The target was a TetR family transcription regulator from Bacillaceae: MPKQTFFNLNDDKKNKLVEAAREEFSRVSLYEASIANILKRAEIPRGSFYQYFRDKEDAFFYLLNEHAEERHKNFIENLKAFNGDLFQAMTEVYKTVFQFSRENGNSNFIRNVLMNMNYKIEHAFTKNLTKQNIEHRFHDIYQLVDMEALHVSNEKEFYHLMQILIAVTFHNLVHCVSNEFSETESLDKYISELSLLKKGLVK

The starting binder was a nanobody (VHH) of 116 residues: EVQLVESGGGLVQPGRSLTLSCAASGFTFRKFTFGWYRQAPGKQRELVAAISNDGGYDADSVKGRFTISRDNAKNSIYLQMNSLRPEDTALYYCAAHDSDTFYSYWGQGTQVTVSS

The two are predicted to dock like this:
């Protein structure tokens, strides 16, 4: 988690630092990323990085969490737009993330995350969602989903249903981006898998 | 075959209103959720408003200014756009979302330009 000094930066300096970090993590993987390159792009002194971040992982997961917050907002909007249809809402998030991963200009970060996904990145992303944040997000979702349409009996079963959907979604994103699937090929594969789940989980 | 045809776009001054129309054909209208989406140059396509049999939704970015409606007898979907701003300038698409297959059908778009 970034240090308080990062949050105390004025908007211009904060945006410069964040954009410099985004550019470096868009160029190479987290483990190949250079703090020196970030500092050079942000035009700040060599020792200043550690005033704001504990290490480059701290900066990387800050950026990833911003993306996760936007995807959560997108998912909530989709649930509202589709009257609580969980499967349609998740499919629209899948389309959005896949499209971001294919953009050359503004979303290379997402492509690099997906192409370099490993147990450590996946685990750390889950760990960055605090128990309070997970419970808050889950509560928002639970209130919007059409539960009467689902073969789940309680919140615990719904939690496991969500974990299954998240796992299928992550797997397809990583697999399809890494193997350079077209949008059509990726979506057809994902929809086929969701349709099988829907047969078992939707009344 | 499913077809969606948008119309009603154009050049309009800030603060004015515009109504977009989408004529739909080739499917059973009642089962679909319809959406209006917009895409500005260099931006991702974003949902602006959606409507099902159970009611309408407008996105936070246009909350209170845009209203989606449908006329089942005419197989048409409308977007009423009030208090238009330059940042509303975009290509606007009508979409039909099939909840049974997850497939979405898209129109070709209609341009809305908000400028002095």
């Amino acid at each position: 988690m970034p240090k308080q000094t990062f949050f105390n930066l004025n908007d211009d300096k904060k945006n410069k630092l964040v954009e410099a970090a985004r550019e470096e993590f868009s160029r190479v993987s987290l483990y190949e990323a250079s703090i020196a390159n970030i500092l050079k792009r942000a035009e700040i002194p060599r020792g200043s990085f550690y005033q704001y971040f504990r290490d480059k992982e701290d900066a990387f997961f800050y950026l990833l969490n911003e993306h996760a917050e936007e995807r959560h907002k997108n998912f909530i909007e989709n649930l509202k737009a589709f009257n609580g249809d969980l499967f349609q809402a998740m499919t629209e998030v899948y389309k959005t993330v896949f499209q971001f991963s294919r953009e050359n200009g503004n979303s290379n970060f997402i492509r690099n995350v997906l192409m370099n996904m490993n147990y450590k990145i996946e685990h750390a992303f889950t760990k960055n969602l605090t128990k309070q944040n997970i419970e808050h997000r889950f509560h928002d979702i639970y209130q919007l989903v059409d539960m009467e349409a689902l073969h789940v009996s309680n919140e615990k079963e719904f939690y496991h249903l969500m974990q299954i959907l998240i796992a299928v979604t992550f797997h397809n994103l990583v697999h399809c981006v890494s193997n350079e699937f077209s949008e059509t090929e990726s979506l057809d594969k994902y929809i086929s898998e969701l349709s099988l789940l829907k047969k078992g989980l939707v009344k | 075959e499913v077809q969606l045809v948008e119309s009603g776009g154009g050049l309009v001054q800030p603060g004015r209103s515009l109504t977009l129309s989408c004529a739909a054909s080739g499917f059973t209208f009642r089962k679909f959720t319809f959406g209006w989406y917009r895409q500005a140059p260099g931006k991702q396509r974003e949902l602006v408003a959606a409507i099902s049999n159970d009611g309408g939704y407008d996105a936070d970015s246009v909350k209170g200014r845009f209203t989606i409606s449908r006329d089942n007898a005419k197989n048409s979907i409308y977007l009423q756009m009030n208090s238009l701003r330059p940042e509303d300038t975009a290509l606007y698409y009508c979409a039909a979302h099939d909840s049974d297959t997850f497939y979405s059908y898209w129109g070709q778009g209609t341009q809305v330009t908000v400028s002095s």

The site was mostly helical. In the starting complex, the nanobody's CDR2 lay against the target between Glu77 and Asn83, while binder Thr33 (CDR1) and His97 (CDR3) met target Phe82. CDR3 also set Phe102 against a largely hydrophobic target patch around Phe87 and Ile191, and framework Gln44 reached target Phe100 and Glu103. Numbering is sequential along each chain and follows no antibody scheme.

All structures and changes in binding described here were predicted, not measured.

## Step 1: position 54

Lysine in place of Asp54 was expected to strengthen the complex greatly. In this CDR2 position, aspartate had only grazed target Asn83. Lysine packed against Asn83 and formed a salt bridge with target Asp146, so the gain plausibly came from a longer reach and a charge suited to an acidic neighbor. This variant became the current lead.

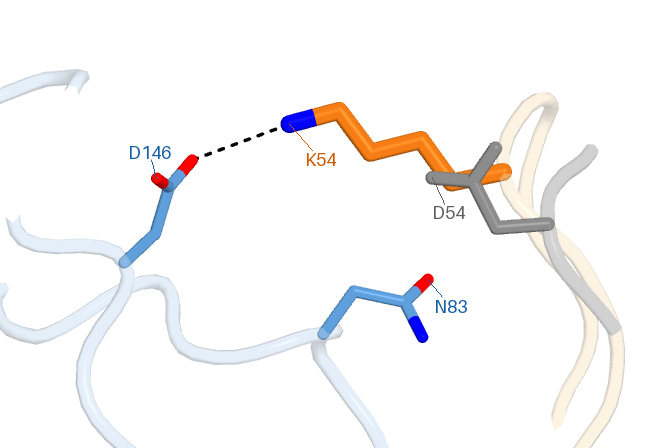
Lysine (orange) in place of Asp54 (gray), with target Asn83 and Asp146 in blue. In every panel, a dashed line is a polar contact in that particular model; the text follows the consensus of the predictions, so the two can differ.

## Step 2: position 50

With leucine in place of Ala50, the binder was predicted to bind far less tightly than the current lead. The small CDR2 alanine had rested on target Ala81, and the leucine variant could not be placed reliably on the target. Two alanines in contact probably left little room for a branched side chain. Ala50 stayed.

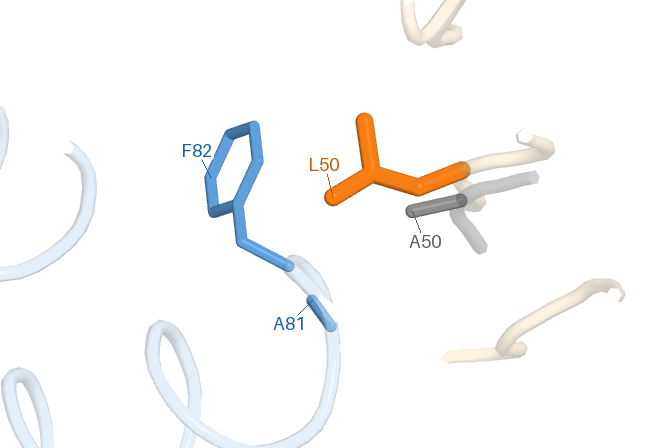
Leucine in place of Ala50, with target Ala81 and Phe82.

## Step 3: position 58

Per the model, isoleucine in place of Asp58 probably enhanced recognition of the target. Neither side chain made a stable target contact from this CDR2 position, so the contacts did not explain the gain. The mutation joined Lys54 in the current lead.

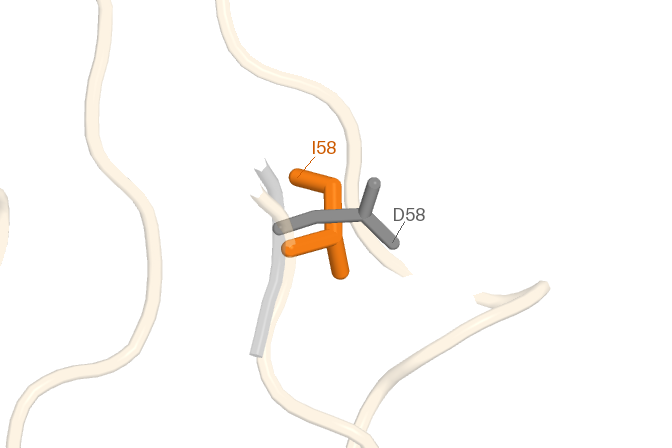
Isoleucine in place of Asp58, with no target residue near enough to be drawn.

## Step 4: position 54

Serine in place of Lys54, introduced into the current lead, shifted predicted binding unfavorably. Lysine still packed against target Asn83 in that lead, although its salt bridge was no longer seen. Serine hardly reached Asn83, suggesting that it was too short to do the same job. Lys54 was kept.

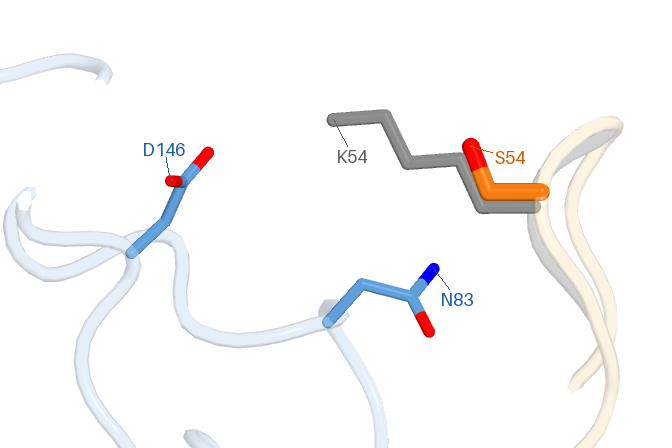
Serine in place of Lys54, with target Asn83 and Asp146.

## Step 5: position 54

Aspartate in place of Lys54, a return to the starting residue, was expected to weaken the complex greatly. Packing against target Asn83 faded to a light touch, and binder Phe102 also lost its contact with target Lys198. Aspartate cost more than serine had, perhaps because it was both short and negatively charged near target Asp146. The current lead was unchanged.

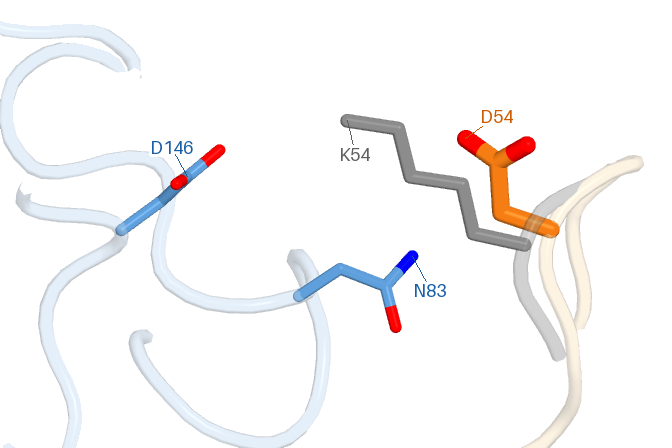
Aspartate in place of Lys54, with target Asn83 and Asp146.

## Step 6: position 103

With asparagine in place of Tyr103, the binder was predicted to bind less tightly. This CDR3 tyrosine had lain against target Leu187 and Ile191 and hydrogen-bonded to Asp188, whereas asparagine held no lasting contact. A large ring tipped with a hydroxyl seemed well matched to a surface where hydrophobic and acidic residues sat side by side. Tyr103 stayed.

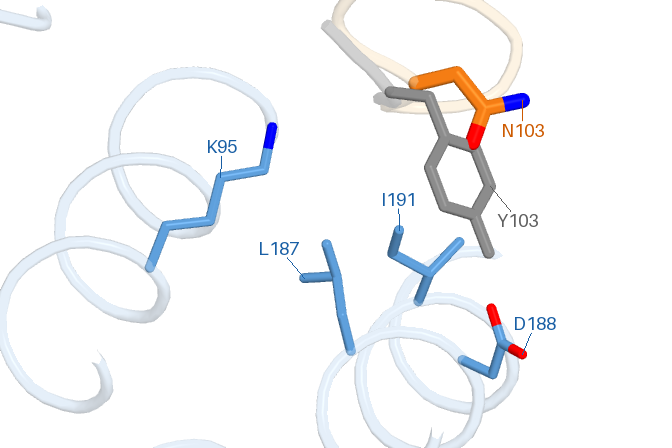
Asparagine in place of Tyr103, with target Lys95, Leu187, Asp188 and Ile191.

## Step 7: position 99

Per the model, leucine in place of Ser99 probably impaired recognition severely. The CDR3 serine had brushed target Asp85, Gln88 and Lys198, while leucine packed against Phe82 instead. The new hydrophobic contact did not account for the loss, though a bulky nonpolar group may have fitted poorly among serine's polar neighbors. The mutation was dropped.

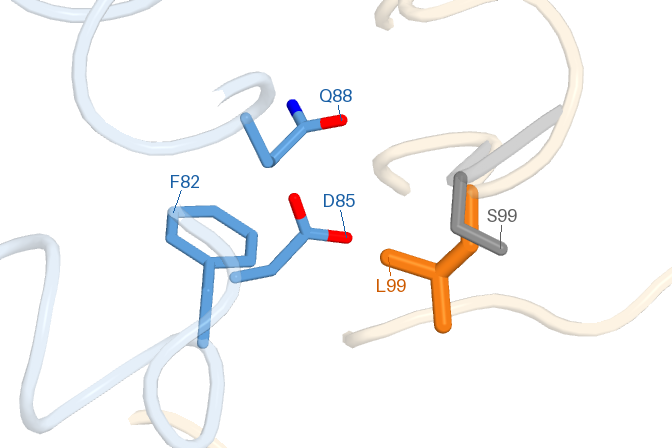
Leucine in place of Ser99, with target Phe82, Asp85 and Gln88.

## Step 8: position 52

Histidine in place of Ser52 moved the current lead's computed binding in an unfavorable direction. The CDR2 serine had hydrogen-bonded to target Asn83, and histidine merely leaned against that residue. Contact from the larger ring apparently did not make up for a small, well-placed hydroxyl. Ser52 was retained.

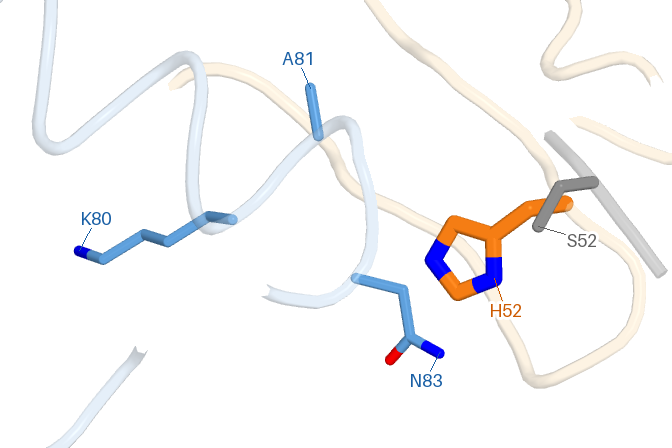
Histidine in place of Ser52, with target Lys80, Ala81 and Asn83.

## Step 9: position 97

Tyrosine in place of His97 was expected to leave the complex much weaker. Tyrosine preserved this CDR3 position's packing against target Phe82 and added contact with Glu92, so the contacts alone did not explain the result. One possibility was that the longer side chain crowded a space that histidine already filled. His97 stayed.

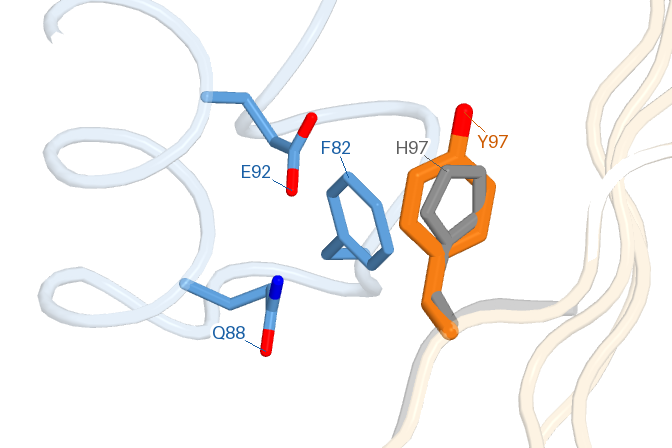
Tyrosine in place of His97, with target Phe82, Gln88 and Glu92.

## Step 10: position 102

With threonine in place of Phe102, the binder was predicted to hold the target less tightly. The CDR3 phenylalanine had packed against target Phe87, Gln88, Thr91, Ile191 and Lys198, with a backbone hydrogen bond to Lys95. Threonine kept Gln88 and Thr91 and hydrogen-bonded to Lys198, but lost Phe87, Ile191 and the bond to Lys95.

Elsewhere, binder Gln44 gained a hydrogen bond to the backbone of target Thr96, while target Glu77 lost its packing with binder Leu47 and its hydrogen bond with binder Tyr57. Threonine was probably too small and polar for the hydrophobic patch, and it was not carried forward.

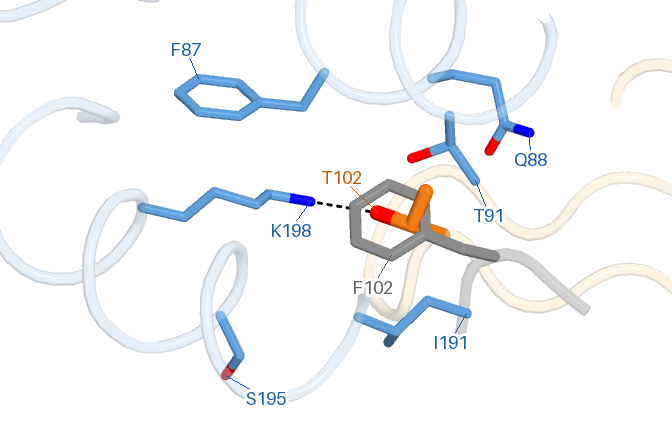
Threonine in place of Phe102, with target Phe87, Gln88, Thr91, Ile191, Ser195 and Lys198.

## Step 11: position 58

Per the model, proline in place of Ile58 probably made recognition much poorer. Neither residue was in steady contact with the target. Binder Gln44 gained a hydrogen bond to target Glu103, and binder Leu47 lost its packing against target Glu77. Proline restricts the backbone and lacks an amide hydrogen, so it may have acted indirectly by distorting CDR2. Ile58 was kept.

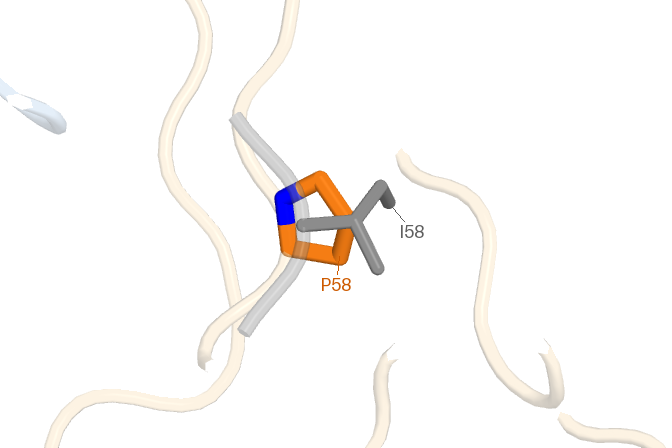
Proline in place of Ile58, with no target residue close enough to be shown.

## Step 12: position 104

Leucine in place of Ser104, introduced into the current lead, shifted predicted binding sharply for the worse. The CDR3 serine had hydrogen-bonded to target Lys95. No dependable arrangement of the complex emerged with leucine, so the missing hydroxyl and added bulk were only possible causes. Ser104 stayed.

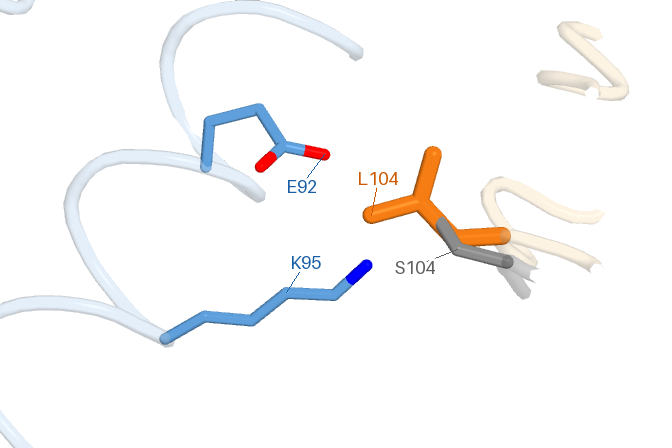
Leucine in place of Ser104, with target Glu92 and Lys95.

## Step 13: position 102

Leucine in place of Phe102 was expected to strengthen the complex. Leucine maintained packing against target Phe87, Gln88, Ile191 and Lys198. It gave up Thr91 and the backbone hydrogen bond to Lys95, but reached Leu194, a contact phenylalanine had made in the starting complex and lacked in the current lead. Together with the threonine result, this suggested that the patch suited a sizable hydrophobic side chain without requiring a ring. Leu102 entered the current lead.

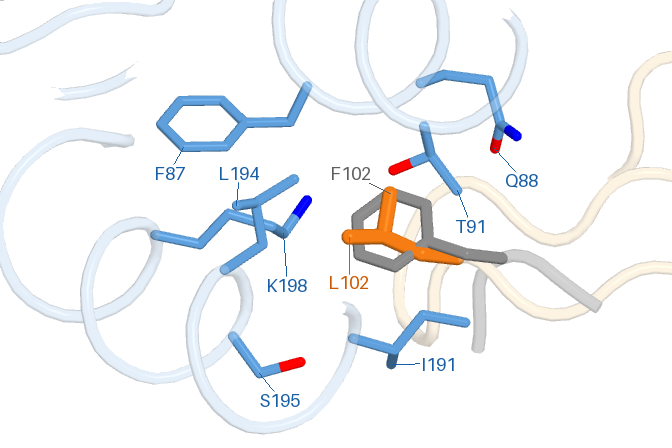
Leucine in place of Phe102, with target Phe87, Gln88, Thr91, Ile191, Leu194, Ser195 and Lys198.

## Step 14: position 57

With lysine in place of Tyr57, the binder was predicted to bind less tightly. The CDR2 tyrosine had covered target Glu77, Lys80 and Ala81 and hydrogen-bonded to Glu77. Lysine touched only Ala81 and formed no salt bridge with Glu77. A flexible chain probably could not replace the ring's broad face, and target Lys80 may have repelled its charge. The mutation was dropped.

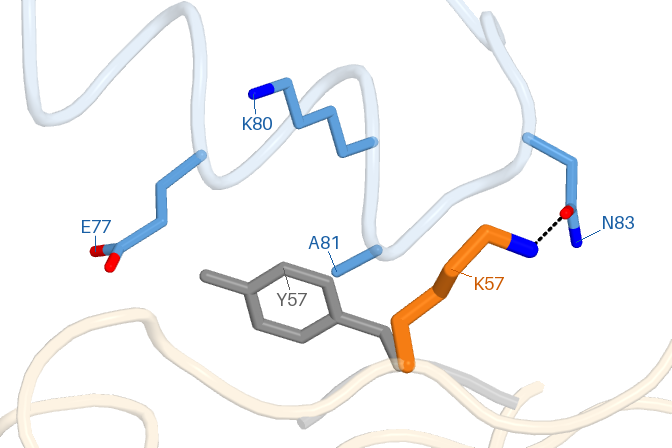
Lysine in place of Tyr57, with target Glu77, Lys80, Ala81 and Asn83.

## Step 15: position 57

Per the model, phenylalanine in place of Tyr57 probably left recognition about the same. Removing the hydroxyl cost the hydrogen bond to target Glu77, but the ring still lay across Glu77, Lys80 and Ala81. Ring packing therefore seemed to matter more than that bond. The current lead kept Tyr57.

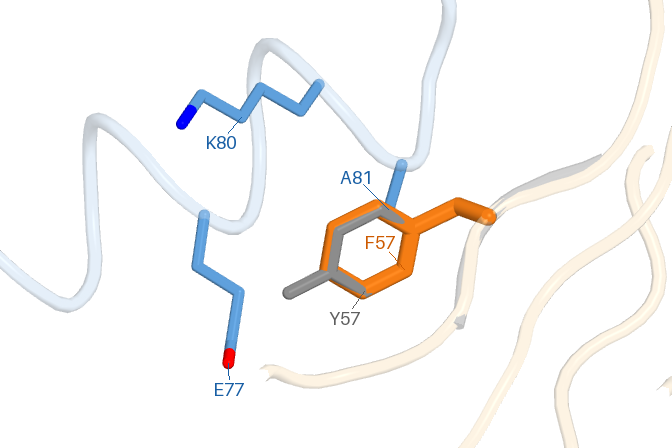
Phenylalanine in place of Tyr57, with target Glu77, Lys80 and Ala81.

## The final design and what the predictions favored

The best design carried lysine in place of Asp54, isoleucine in place of Asp58 and leucine in place of Phe102. It was predicted to bind far better than the start, and its interface was modelled with confidence.

Final sequence: EVQLVESGGGLVQPGRSLTLSCAASGFTFRKFTFGWYRQAPGKQRELVAAISNKGGYIADSVKGRFTISRDNAKNSIYLQMNSLRPEDTALYYCAAHDSDTLYSYWGQGTQVTVSS

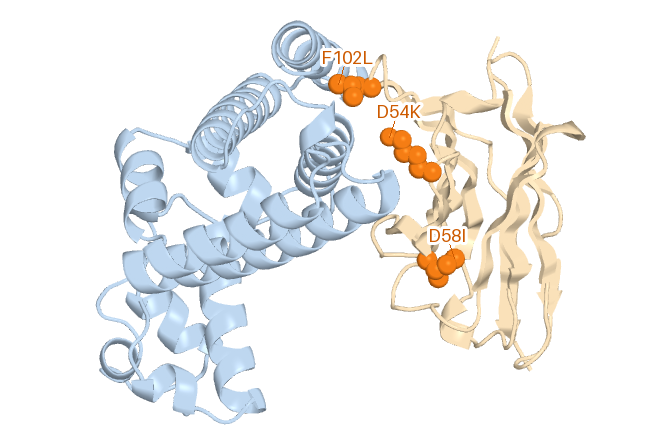
The whole final complex, with the target in pale blue, the binder in pale orange, and binder Lys54, Ile58 and Leu102 as orange spheres.

In CDR3, the predictions favored a hydrophobic side chain at 102 against target Phe87, Ile191 and Leu194, with leucine ahead of phenylalanine and threonine behind both. Around it, they favored tyrosine at 103 for target Asp188 and Ile191, histidine at 97 against target Phe82, and small polar serines at 99 and 104, near target Lys198 and Lys95 respectively.

In CDR2, they favored a small alanine at 50 opposite target Ala81, a hydrogen-bonding serine at 52 and a long, positive lysine at 54 beside target Asn83, and an aromatic ring at 57 across target Glu77, Lys80 and Ala81. Isoleucine was preferred at 58 despite making no stable contact. Binder Thr33 and Gln44 also remained in the interface, but were never varied.

The predictions argued against extra bulk at 50, 52, 97, 99 and 104, against short polar residues at 54, 102 and 103, and against lysine at 57 and aspartate or proline at 58. New contacts alone were a poor guide, since the larger residues at 97 and 99 each made one and still lowered predicted binding sharply.